# Designing a minibinder against kyphoscoliosis peptidase

The target is kyphoscoliosis peptidase from Plakobranchus ocellatus, possibly a single domain: MQRSQEDLEEQVKVSYGDFCELRSLKHPPQAVKELFLALLLLLGEPVHKATDWRRRLRLLKTSKRDGVLQRMVELNVRHIDLGTALKAKDALKPFTVEIMRNVSAAAASFFLWACAMIEAVELQAADGK

Starting binder: SEEEVKRQIREQIDIARNAEDKDEALRALNTAFALMIGGGVFDDKEIEEVRKLIKEFLKKPLQ

The predicted pose of the binder on its target:
């Protein structure tokens, strides 16, 4: 099952290219800042220890084995704390997939994934698991 | 290639549909998202299918 993740990253250089461009912005739009905050929260990163944009960027890597895509594959949504998911939801609340798409395809794609994870955590909390 | 990525996405969705374990299914669905993002292949129907399956597996009672 470890499996297709390495092949994944070989095929995805364009999307990592767009992600690297987002990471290189000196003055990222608020949509990008909030998207990255939501991603860090969902991935369980210590956002409270990285309060500025540059430190948060160092937590979202693009390496094959420790990069954001591999971490998405390995994320167990059943272990995400509801309070954490609600913070991520608050960060993304002002934005739509269309706003993110105007930024880049990578931003829109990560936005849709983050929304799916937040919805999943909320559903799980409502059903008592 | 785009066609190869689409095949891999479909394979992960099929793995999820056939999984007996919630964690296995959810991992396959996250892998499908990662393949879409990584391959630059965004199909609204498949995105909605994956989102729907995630919700279905979270609602399933444990065996």
């Amino acid at each position: 099952m470890q499996r297709s993740q390495e092949d994944l990253e070989e095929q995805v250089k364009v999307s990592y290219g767009d992600f690297c461009e987002l990471r290189s912005l000196k003055h990222p739009p608020q949509a990008v800042k909030e998207l990255f905050l939501a991603l860090l929260l969902l991935l369980g990163e210590p956002v409270h220890k990285a309060t500025d944009w540059r430190r948060r960027l160092r937590l979202l890597k693009t390496s094959k084995r420790d990069g954001v895509l591999q971490r998405m594959v390995e994320l167990n949504v059943r272990h995400i704390d509801l309070g954490t998911a609600l913070k991520a939801k608050d960060a993304l609340k002002p934005f739509t997939v269309e706003i993110m798409r105007n930024v880049s395809a990578a931003a829109a794609s990560f936005f849709l994934w983050a929304c799916a994870m937040i919805e999943a955590v909320e559903l799980q909390a409502a059903d008592g698991k | 290639s785009e066609e190869e990525v689409k095949r891999q996405i479909r394979e992960q969705i099929d793995i999820a549909r056939n999984a007996e374990d919630k964690d296995e299914a959810l991992r396959a669905l996250n892998t499908a998202f990662a393949l879409m993002i990584g391959g630059g292949v965004f199909d609204d129907k498949e995105i909605e299918e994956v989102r729907k399956l995630i919700k279905e597996f979270l609602k399933k009672p444990l065996q």

Every structure and outcome here is a computed prediction, not a laboratory measurement.

## D23E + G38K

Binder D23, in helix 2, forms a salt bridge with target R78, while G38 grazes target S15 and L69. What do longer, charged side chains do here?

Result: The pair is predicted to be very harmful compared with the starting design. With no reliable placement for the mutant, its contacts cannot show whether a disturbed salt bridge or the added lysine is responsible.

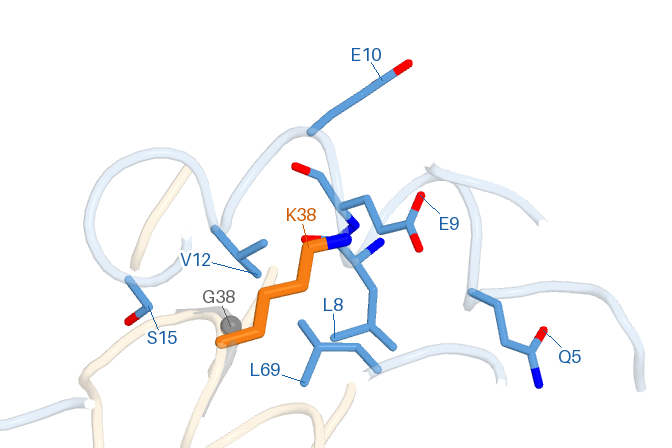
G38K laid onto the earlier pose near target L8, V12, S15 and L69, with the old residue gray, the new one orange and the target blue. Dashes in these pictures mark polar contacts in a single prediction; a bond that most other predictions lack is treated as absent in the text.

## K22L + E24R + L35K

How do these three helix 2 substitutions fare?

Result: They are predicted to be harmful. Binder L22 finds target Q124, and position 24 still has no steady partner. Binder K35 only skims target L8, where leucine fitted snugly, and binder L26 and K59 lose their hold on target R78 and L123. Charge beside a hydrophobic residue may contribute, but no substitution is isolated.

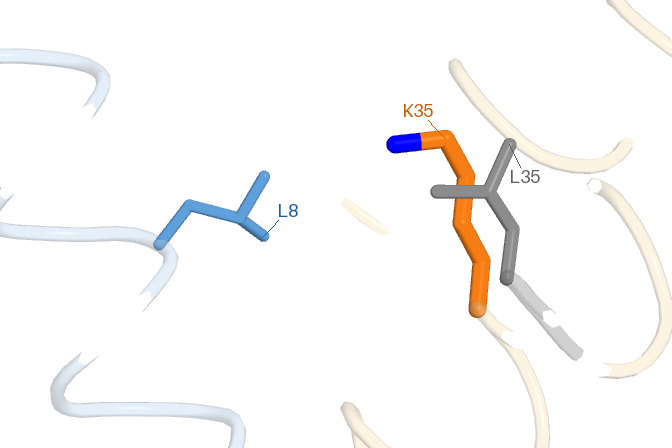
L35K beside target L8.

## R27N + G38N

Binder R27 rests against target V73. What happens with asparagine there and at 38?

Result: The change is predicted to be severely harmful, and the binding mode becomes uncertain. Asparagine may be too short and polar to cover V73, though G38N could also be responsible.

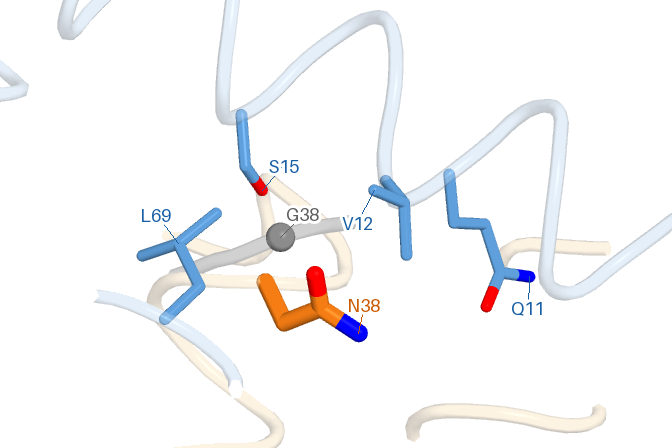
G38N near target Q11, V12, S15 and L69.

## L26K + K55E

Binder L26 lies against target R78, and K55, in helix 3, pairs with target E119. How does altering their charges play out?

Result: This mutant's substitutions are predicted to be very harmful. No dependable pose emerges, but repulsion is plausible at both sites: lysine would face arginine, and glutamate would face glutamate.

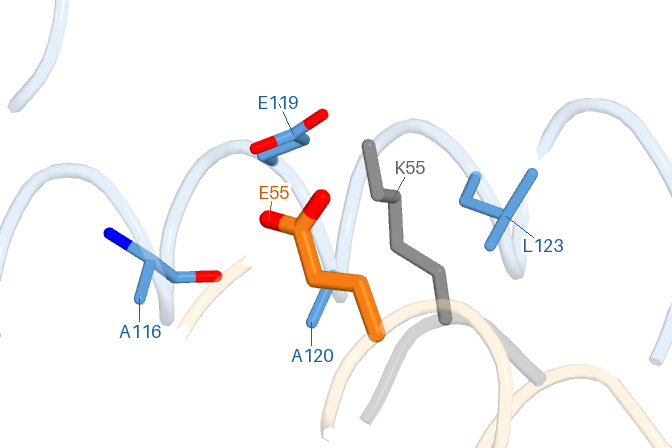
K55E laid onto the earlier pose beside target A116, E119, A120 and L123.

## Q12R + N30D + T31I

Binder N30 hydrogen-bonds to target W113 and the backbone of M72 and L75. Its neighbor T31 meets target V73, and binder Q12 brushes target S4. What follows from replacing all three?

Result: A strongly harmful effect is predicted, with no trustworthy complex. Aspartate lacks the amide hydrogens that asparagine can donate to backbone carbonyls, making N30D a likely, unproven cause.

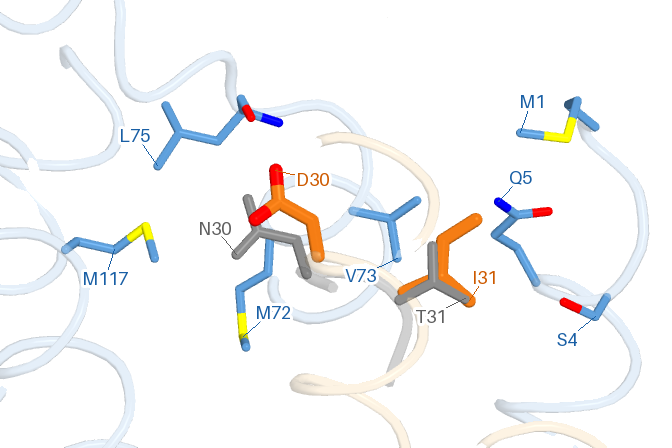
N30D + T31I laid onto the earlier pose near target M72, V73, L75 and M117.

## K22W + A34F

Binder K22 grazes target R78, and A34 sits close to target L69, M72 and V73. What do aromatic rings do at these positions?

Result: Together they are predicted to be very harmful. The mutant cannot be placed with confidence, perhaps because the space around position 34 is too tight for phenylalanine.

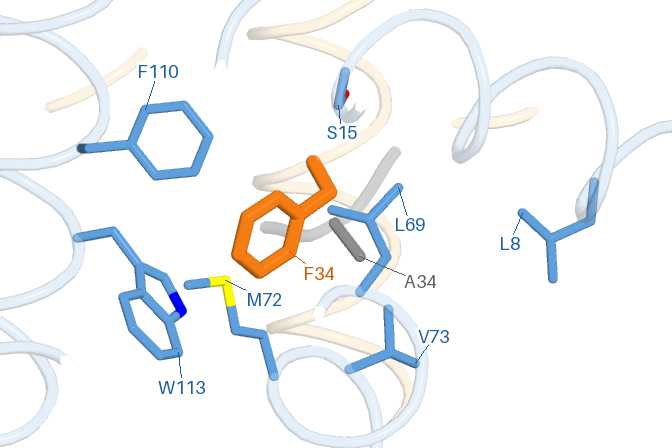
A34F among target L69, M72, V73, F110 and W113.

## Q8L + G39F + L58H

Binder Q8 and G39 lightly touch target Q11, while binder L58 meets target A120 and Q124. How does this trio compare with the incumbent, still the starting design?

Result: It is predicted to be highly harmful, leaving the pose unresolved. Histidine may suit the surface around A120 poorly, or F39 may crowd the target; the contacts cannot decide.

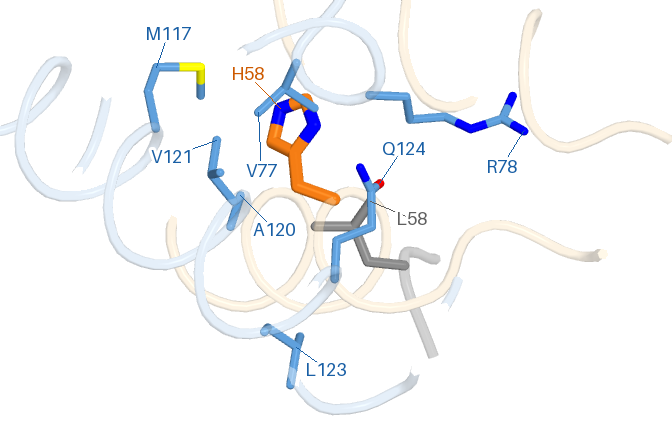
L58H laid onto the earlier pose near target M117, A120, L123 and Q124.

## L58A + K59R

What comes of a smaller residue and a different positive side chain late in helix 3?

Result: The pair is predicted to be helpful and becomes the incumbent. Binder A58 keeps target A120 but gives up Q124. Binder R59 retains lysine's contact with target L123 and adds a salt bridge to D127. Binder I54 now meets target A116 and M117, and binder F42 reaches target A106. Alanine may let the helix settle closer while arginine reaches the acid, though their contributions are not separated.

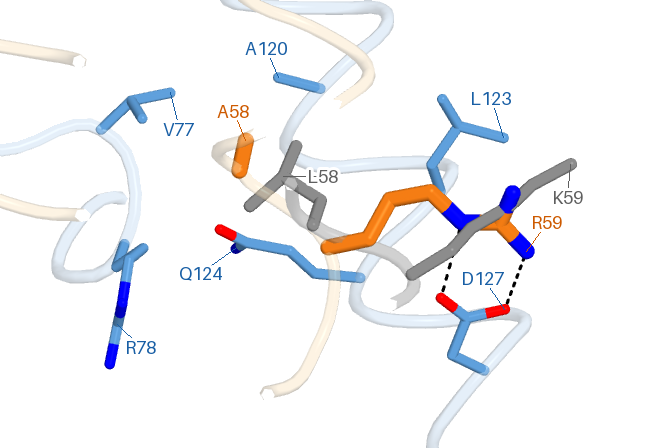
L58A + K59R beside target A120, L123, Q124 and D127.

## R27K + M36F

How does the new incumbent respond to these helix 2 substitutions?

Result: They are predicted to be harmless, with no clear gain, so neither is kept. Binder K27 covers target V73 as arginine did, suggesting that either long side chain serves. Position 36 has no steady target contact before or after.

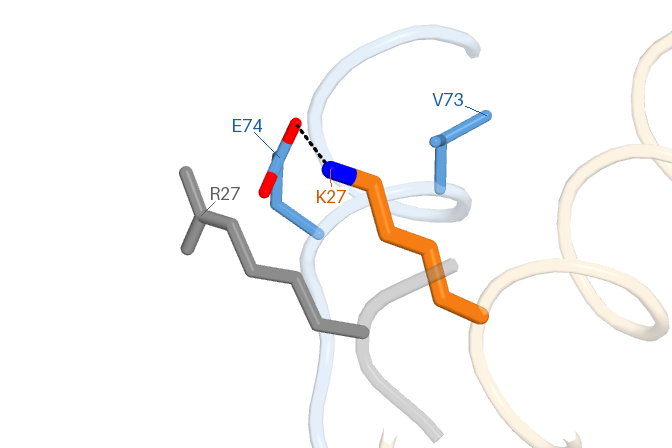
R27K beside target V73 and E74.

## F33L + I37V + A58V

What happens when two hydrophobic residues in helix 2 shrink and position 58 grows?

Result: The combination is predicted to be very harmful. Binder L33 keeps target W113 but loses phenylalanine's contacts with M72 and L112. Binder V37 loses target L69, although its backbone bonds to S15. Binder V58 adds target L123 and Q124, while binder I54 lets go of A116 and M117. An underfilled hydrophobic patch is a reasonable explanation, possibly compounded by valine displacing helix 3.

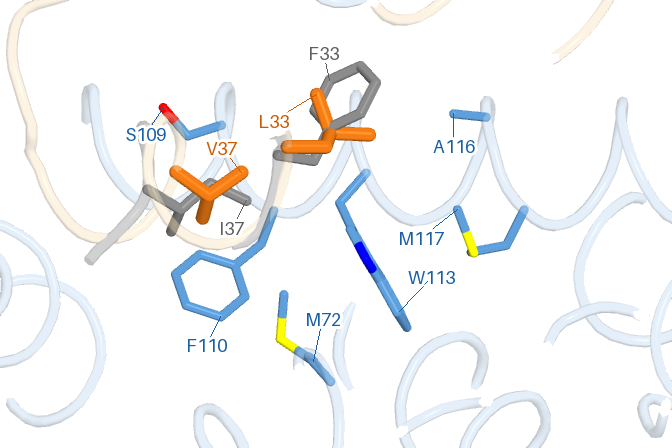
I37V + F33L, with the old binder laid onto the new pose, near target M72, S109, F110 and W113.

## N30Q + F42Y

Binder F42, in a loop, lies against target A105, A106 and S109. What if it gains a hydroxyl while N30 lengthens?

Result: Modest as they look, these substitutions are predicted to be severely harmful, and no credible pose remains. Glutamine keeps the amide but may carry it past its hydrogen-bond partners. Tyrosine's role is unknown.

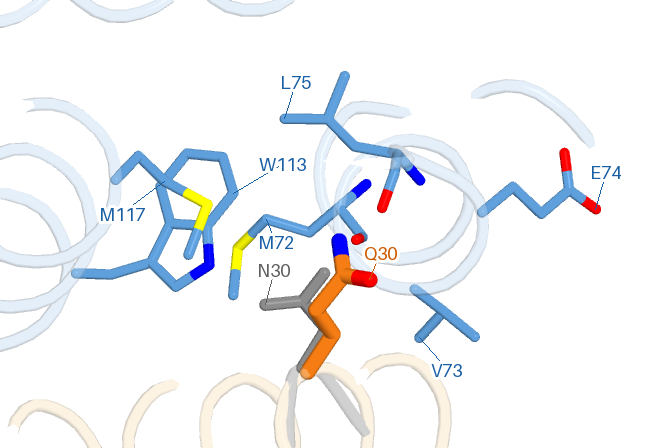
N30Q laid onto the earlier pose near target M72, L75 and W113.

## I54F + A58E

How does helix 3 respond to a ring and an acid?

Result: The effect is predicted to be very harmful. The binder adopts a different pose: F54 leaves target A116 and M117 for Q11 and K13, and E58 leaves target A120 for K13. Bulk and charge apparently suit the original surface poorly.

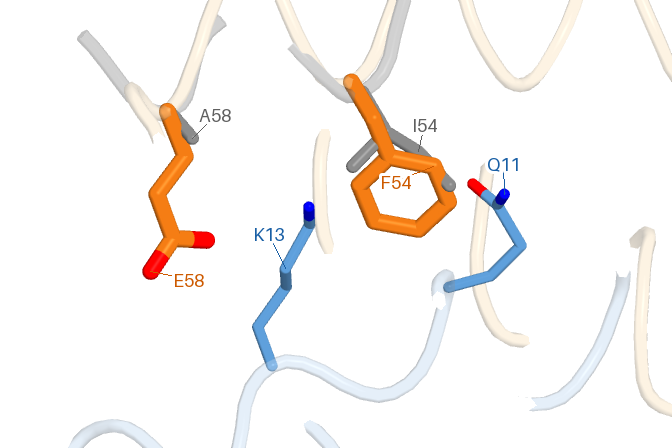
A58E + I54F, with the old binder laid onto the new pose, near target Q11 and K13.

## I54F + A58S

What if serine accompanies the same ring?

Result: This version is predicted to be harmful, though less so. Binder S58 stays on target A120, and F54 keeps target M117 but loses A116. Only position 58 distinguishes this mutant from the previous one, so glutamate accounts for the extra damage there. The remaining penalty could come from either F54 or S58.

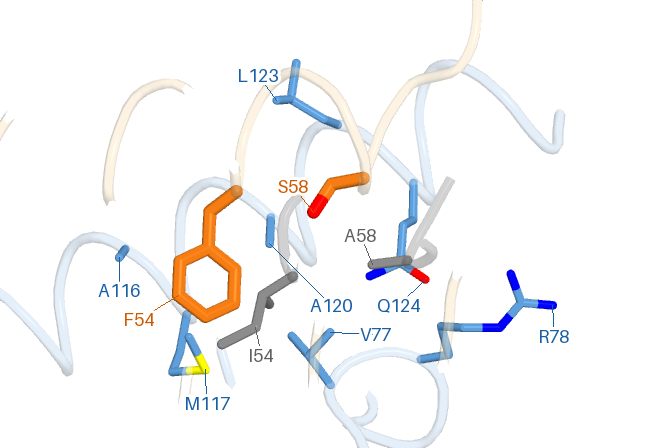
A58S + I54F near target A116, M117, A120 and Q124.

## N30F + R59V

What follows when both of these polar binder residues become hydrophobic?

Result: A very harmful change is predicted, without a reliable binding mode. Phenylalanine cannot make N30's side-chain hydrogen bonds, and valine cannot form R59's salt bridge with target D127. Either loss could matter.

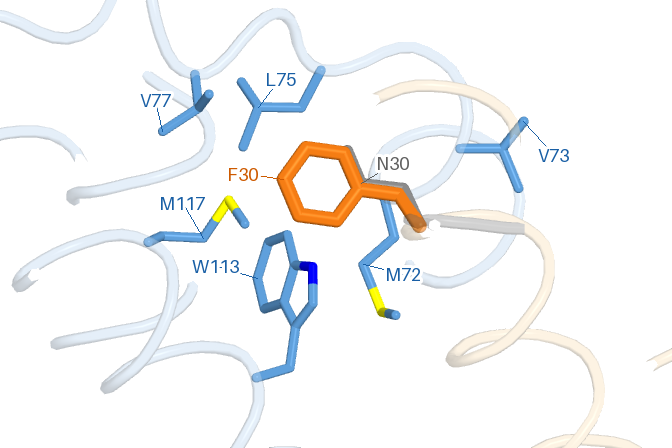
N30F laid onto the earlier pose near target M72, L75, W113 and M117.

## K22A + R27K + K55F

Binder K55 contacts target E119 and L123. How does a ring there fare alongside two helix 2 substitutions?

Result: The trio is predicted to be helpful and becomes the incumbent. Binder F55 forfeits the salt bridge but spreads across target A116, E119, A120 and L123. Binder A22 still only grazes target R78, and K27 still covers V73. The backbone of binder K60 also gains a hydrogen bond to R78. Broader hydrophobic coverage by F55 is the likeliest explanation, although it is not tested alone.

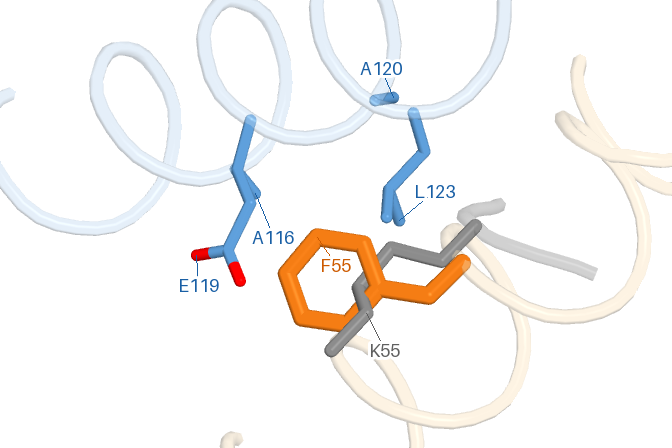
K55F beside target A116, E119, A120 and L123.

## G38E + F42V

In the incumbent, binder G38 makes a backbone hydrogen bond with target S15. What do glutamate there and valine at 42 do?

Result: The pair is predicted to be helpful and is carried forward. Binder E38 trades that bond for contact with target L69. Binder V42 loses target A105 and just skims S109, while binder L35 releases target L8 and V12. These contacts do not readily explain the gain. Position 38 evidently can hold a side chain, so size alone is unlikely to explain the earlier lysine and asparagine mutants, which also carried other substitutions.

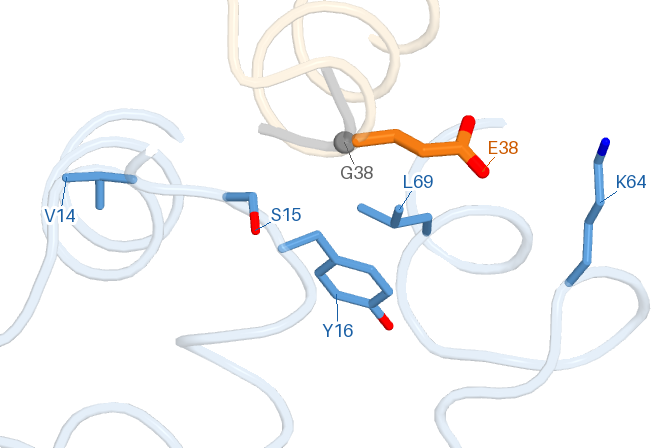
G38E near target S15, Y16, K64 and L69.

## The resulting design

The best design overall carries K22A + R27K + G38E + F42V + K55F + L58A + K59R: SEEEVKRQIREQIDIARNAEDADEALKALNTAFALMIEGGVVDDKEIEEVRKLIFEFARKPLQ

It is predicted to be far better than the start, with a confidently modelled interface.

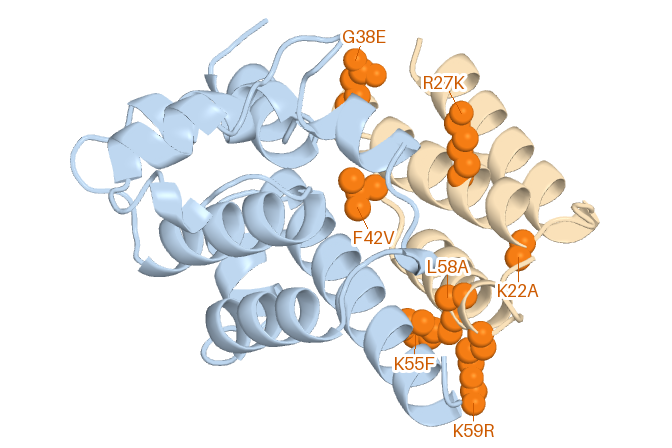
The final complex, with the target pale blue, the binder pale orange and the substituted side chains as orange spheres.

## What this target wants

In binder helix 2, the predictions favor asparagine at 30, bonding to target W113 and the M72 and L75 backbone. They favor full-sized hydrophobic residues, F33 and I37, against target L69, M72, F110, L112 and W113, with a small alanine at 34. Binder D23 and L26 engage target R78, and a long positive residue at 27 covers V73, with lysine also reaching E74. Glutamate at 38 is favored together with valine at 42.

In helix 3, they favor I54, F55 and a small A58 along the target surface from A116 to Q124, flanked by salt bridges from binder R51 and R59 to target E119 and D127.

They argue against replacing N30, shrinking 33 and 37, putting rings at 34 or 54, adding an acid at 58, and facing target R78 or E119 with like charges. Since substitutions come in groups, most of these position-by-position preferences remain inferences.